A nanobody interface with Immunity protein 53

The starting design is a 121-residue nanobody that sets all three CDR loops against the strands and neighbouring loops of Immunity protein 53, from Pseudomonadota. All structures and binding effects described here are computed rather than measured.

Target sequence: MRDPDHLAWLANWYGLQCDGDWEHQDGIRIETLDNPGWMVTVSLTGTELEARAFTATGSGETMGGDGDPKTRWHDCQVASGEFRGACGVFDLGRVLGIFRDWAESRPG

Starting design: QVQLVESGGGLVQAGGSLRLSCAASGFTSWFYIMHWYRQAPGKEREWVAAIYSLSGLTHYADSVKGRFTISRDNAKNTVYLQMNSLKPEDTAVYYCNVREFGPGGRGTDYWGQGTQVTVSA

Numbering is sequential along each chain and follows no antibody scheme. In CDR1, Trp30 lies against target Met39 and Arg84, and Phe31 against target Leu33, Met63, Trp73 and Ala86. CDR2 gathers around target Asp75. CDR3 holds target Asp34 through a salt bridge from Arg99 and backbone hydrogen bonds from Gly105 and Gly107. Each trial modifies the best design so far, called the reference.

The first trial, Ile33Val, shortens a CDR1 side chain that rests on target Met63. The variant is predicted to be about as able to bind as the reference and is not kept. Valine only grazes Met63, which suggests that this contact contributes little.

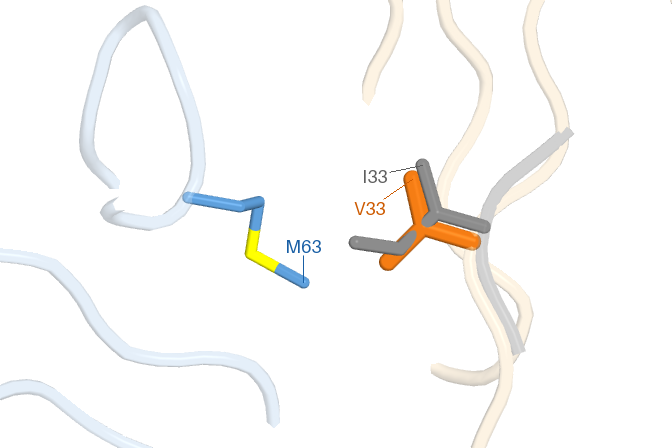
Ile33Val beside target Met63, with the old side chain in gray, the new in orange and the target in blue. Dashes in these pictures mark polar contacts in a single prediction; the text counts only contacts that most of the models share.

Ser55Asp replaces a CDR2 serine that touches target Thr57 and hydrogen-bonds to target Asp75 through both backbone and side chain. The mutation is expected to make the binder less potent and is dropped. No reliable pose emerges, but a carboxylate in place of the hydroxyl would plausibly repel Asp75.

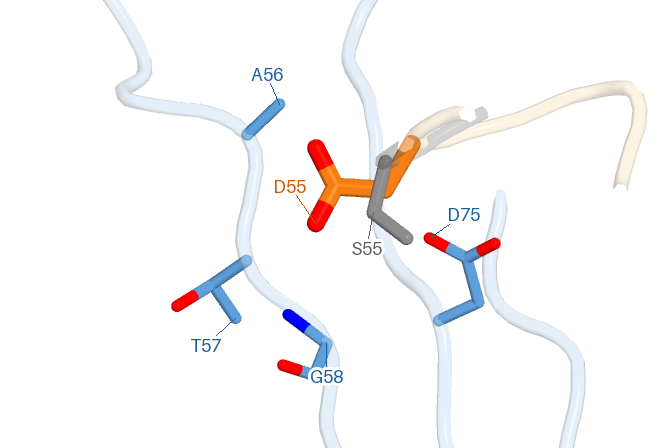
Ser55Asp with target Ala56, Thr57, Gly58 and Asp75.

Leu54His and Gly104Lys come together. In CDR2, Leu54 lies along target Asp75, Cys76 and Gln77, its backbone bonded to Asp75; in CDR3, the Gly104 backbone bonds to target Glu31. The prediction is a large loss in affinity, and the reference stands. The variant cannot be placed with confidence, and the loss cannot be assigned to either mutation.

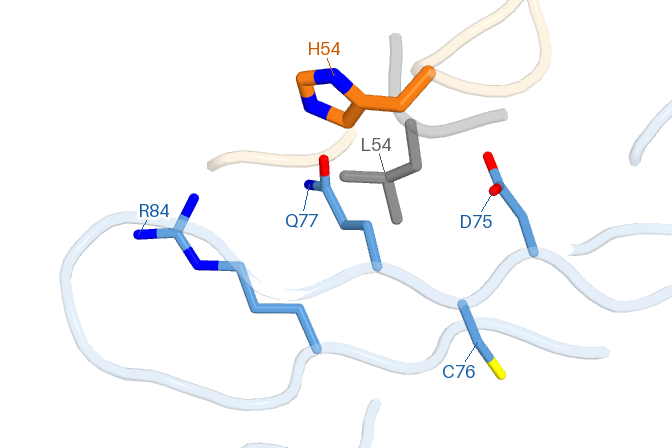
Leu54His with target Asp75, Cys76, Gln77 and Arg84.

Leu54Ile exchanges that same strand-covering leucine for its isomer. With isoleucine in place, the binder is predicted to fall far short of the reference, which is retained. The pose is uncertain, but since size and hydrophobicity barely change, branching next to the backbone may be what fits poorly.

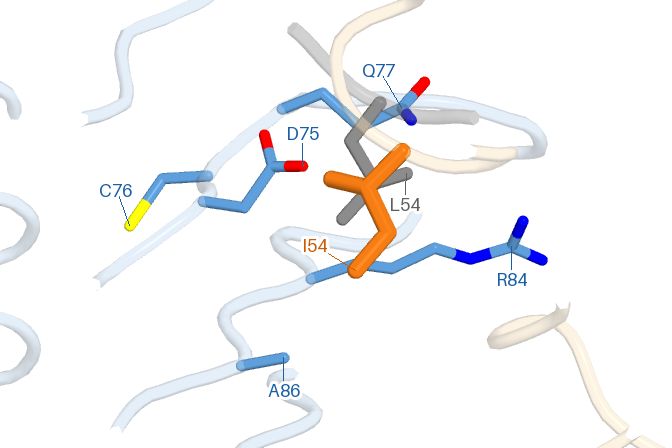
Leu54Ile with target Asp75 to Gln77, Arg84 and Ala86.

Leu54Gln offers target Asp75, Cys76 and Gln77 a longer, polar side chain in place of leucine. It produces a computed gain in binding and becomes the reference. Glutamine keeps the old contacts and reaches target Arg84, while binder Trp30 picks up target Gly85. The wider packing, from a side chain unbranched near the backbone, may account for the gain.

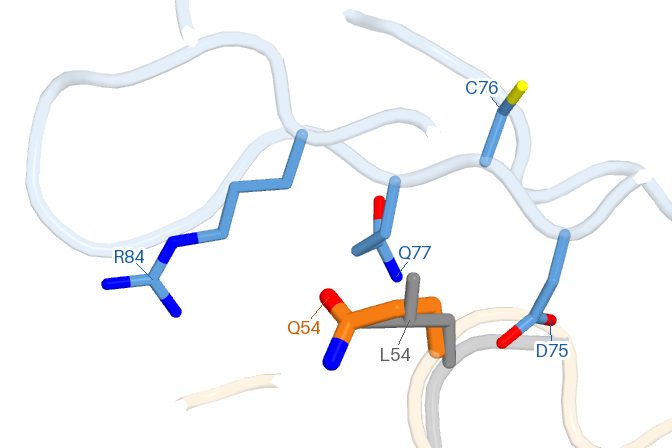
Leu54Gln with target Asp75, Cys76, Gln77 and Arg84.

Phe101Tyr adds a hydroxyl to a CDR3 ring that sits on target Leu33 and Asn35. The modelled hold is neither firmer nor looser, so phenylalanine stays. Tyrosine keeps Asn35 and bonds to the backbone of target Gly65, but leaves Leu33. Binder Pro103 meets target Glu31 and Met39, and a backbone bond to target Asp34 passes from Gly105 to Arg106. These exchanges may simply cancel.

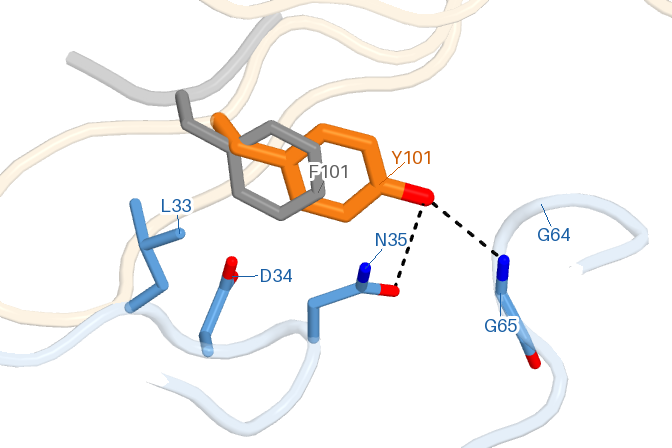
Phe101Tyr with target Leu33 to Asn35, Gly64 and Gly65.

Tyr52His alters a CDR2 residue that, in this reference, contacts target Met63, Trp73 and Asp75 and hydrogen-bonds to the target backbone at Met63 and Gly64. The variant is predicted to be far less able to bind and is set aside. No dependable pose is available; the smaller, polar ring may fill this partly hydrophobic site poorly.

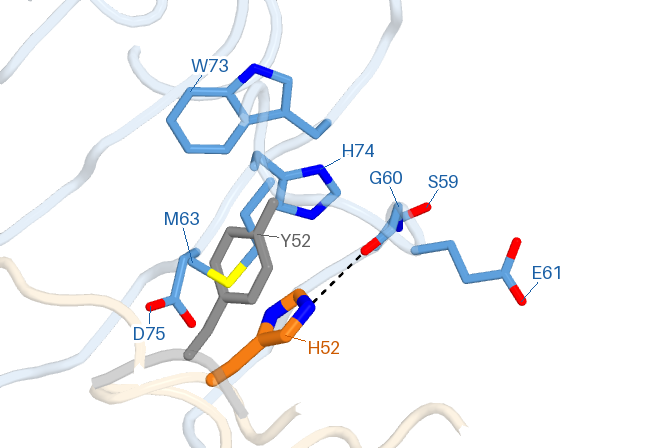
Tyr52His with nearby target residues, including Met63, Trp73 and Asp75.

Leu57Lys puts a charge where a CDR2 leucine leans on target Ser59. It is expected to leave the binder much less potent and is not carried forward. Without a trustworthy pose, the contacts offer no explanation.

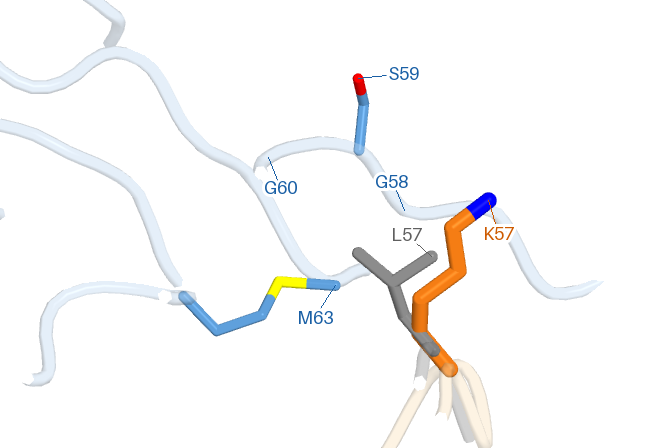
Leu57Lys with target Gly58, Ser59, Gly60 and Met63.

Tyr52Met substitutes a flexible thioether chain for the ring beside target Met63, Trp73 and Asp75. The calculation points to a gain in affinity, and this becomes the reference. Methionine still touches those residues but gives up the hydrogen bonds to the target backbone. Adaptable nonpolar packing therefore seems to matter more here than those bonds.

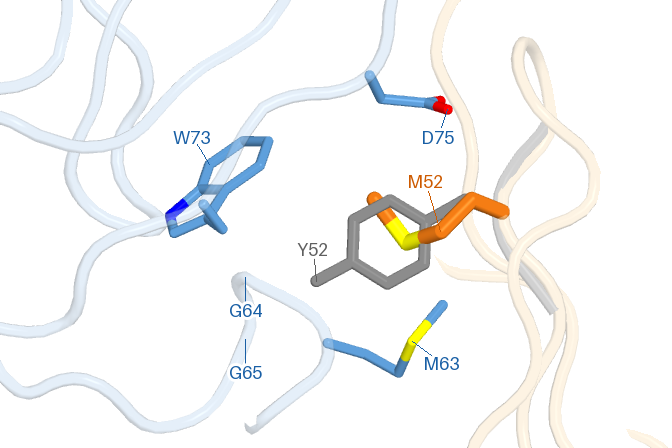
Tyr52Met with target Met63 to Gly65, Trp73 and Asp75.

Gln54Leu restores the original residue where glutamine now contacts target Asp75, Cys76 and Gln77. The binder is predicted to roughly match the reference, so glutamine remains. Leucine adds a backbone bond to Gln77 and contact with target Gly85. Binder Ser55 reaches target Ala56, while binder His59 leaves target Met63, apparently with little net effect.

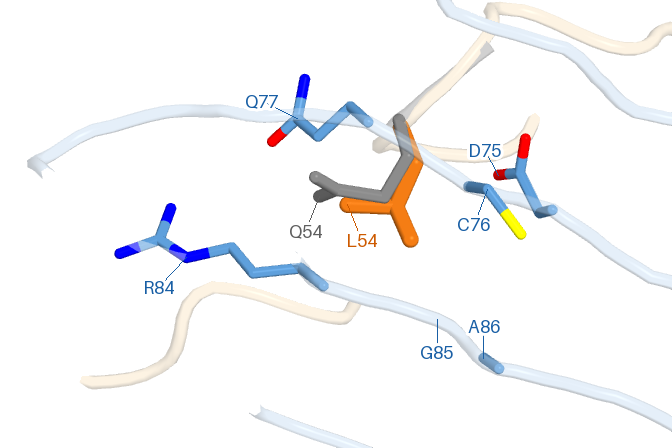
Gln54Leu with target Asp75 to Gln77 and Arg84 to Ala86.

Phe101Tyr is next tried in the Met52 background, where the ring still rests on target Leu33 and Asn35. It produces no clear change in computed binding and is not adopted. Tyrosine keeps both contacts and hydrogen-bonds to Asn35, a benefit perhaps offset as binder Phe31 parts from target Met39.

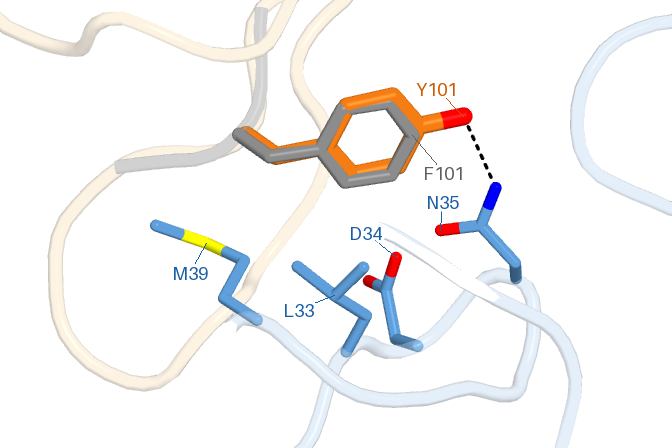
Phe101Tyr with target Leu33, Asp34, Asn35 and Met39.

Gln54Leu and Phe101Tyr are then combined, changing the residues over target Asp75 to Gln77 and over target Leu33 and Asn35. The modelled hold is firmer, and the double variant becomes the reference. Leu54 bonds through its backbone to Asp75 and Gln77 and reaches target Arg84 and Gly85, while Tyr101 bonds to Asn35. Binder Ser55 again gains target Ala56, and Phe31 loses target Met39. Neither mutation suffices alone, so two small benefits may be adding up.

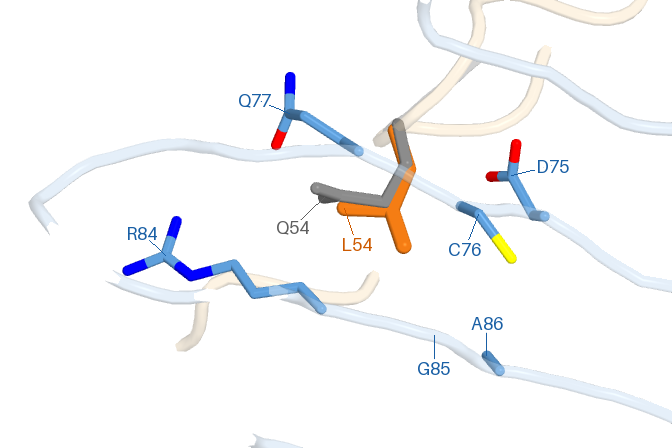
Gln54Leu in the double variant, with target Asp75 to Gln77 and Arg84 to Ala86.

Met52His is paired with Gly107Ala. Met52 now lies against target Thr62, Trp73 and Asp75, and the Gly107 backbone bonds to target Asp34. The variant is predicted to be less able to bind and is discarded. Histidine keeps Trp73 and bonds to Asp75, while alanine touches Asp34 without the hydrogen bond. Binder Trp47 and His59 gain target loop contacts, but Arg99 loses its salt bridge, and Leu54 loses its Asp75 bond and Arg84 contact. Disturbance at both target aspartates is a likely cause, though the two mutations are not separated.

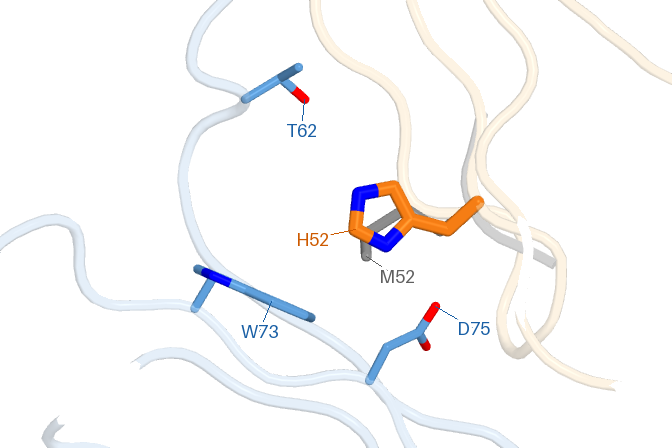
Met52His with target Thr62, Trp73 and Asp75.

Met52His is also tried with Gly56Ser, changing the same methionine and a CDR2 glycine that just brushes target Asp75. The pair is expected to make the binder far less potent, and the reference is unchanged. Histidine bonds to Asp75 but loses target Thr62 and Trp73, and serine finds no lasting partner. Binder Pro103 gains target Glu31, while Tyr101 leaves target Leu33. Lost packing probably contributes.

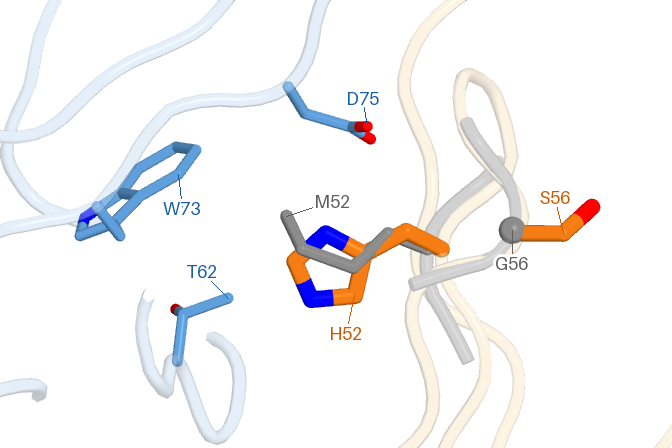
Met52His and Gly56Ser with target Thr62, Trp73 and Asp75.

Gly56Ser alone isolates the glycine at the edge of target Asp75. The prediction is a loss in affinity, so glycine stays; the loss is milder than the pair's, implying that His52 adds a cost. Serine again makes no stable contact. Binder Ala50 meets target Met63, but the Arg99 salt bridge and the Leu54 bond to target Gln77 disappear. Glycine may allow a loop shape that serine disfavors.

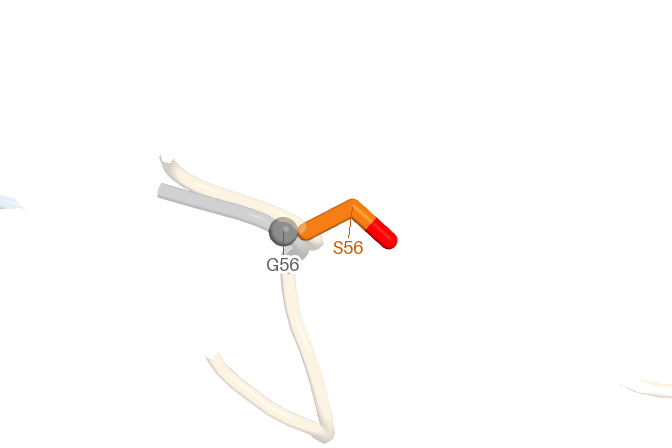
Gly56Ser, with no target residue near enough to be drawn.

Leu54Ser and Gly104Asp change the leucine spanning target Asp75 to Gln77, Arg84 and Gly85, and the glycine bonded to target Glu31. The modelled hold is far looser, and neither is kept. Serine hydrogen-bonds to Asp75 and Gln77 but loses Cys76, Arg84 and Gly85; aspartate loses the Glu31 bond and only skims target Thr32. Binder Ala50 gains target Met63, and Ser55 leaves target Ala56. Reduced packing and repulsion from Glu31 could each contribute.

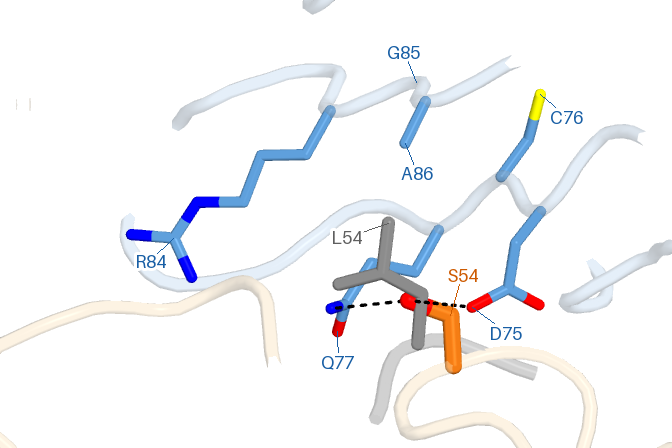
Leu54Ser with target Asp75 to Gln77 and Arg84 to Ala86.

The best design comes from the combined Gln54Leu and Phe101Tyr trial and differs from the start only by Tyr52Met and Phe101Tyr. It is predicted to bind far better than the starting design, with moderate confidence in the modelled interface.

Final design: QVQLVESGGGLVQAGGSLRLSCAASGFTSWFYIMHWYRQAPGKEREWVAAIMSLSGLTHYADSVKGRFTISRDNAKNTVYLQMNSLKPEDTAVYYCNVREYGPGGRGTDYWGQGTQVTVSA

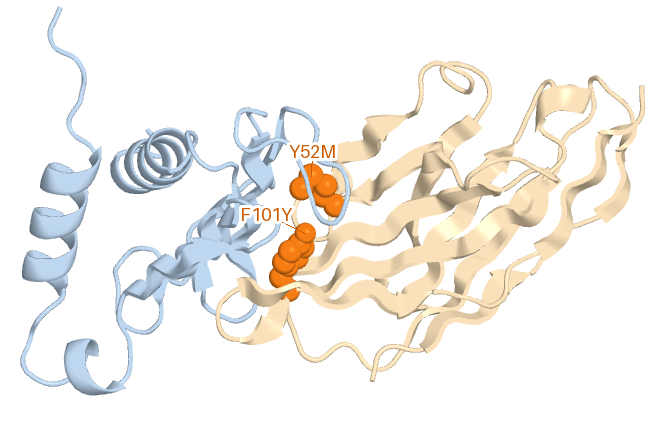
The final complex, with the target in pale blue, the binder in pale orange and the side chains that differ from the start as orange spheres.

The predictions favor a binder that engages both target aspartates, Asp75 through Ser55 and the backbone of residue 54, and Asp34 through Arg99 and the CDR3 backbone. Trp30 and Phe31 supply aromatic packing, although they, like Arg99, are never varied. At binder position 52, methionine is preferred to tyrosine, and both to histidine. Position 54 suits leucine or glutamine, which have reach without branching beside the backbone. Position 101 accepts either aromatic residue tried, with tyrosine helping only alongside Leu54, and position 33 tolerates valine. The predictions disfavor Ile54, Asp55, Ser56 and Lys57. They also suggest keeping Gly104 and Gly107, though that evidence comes only from paired mutations.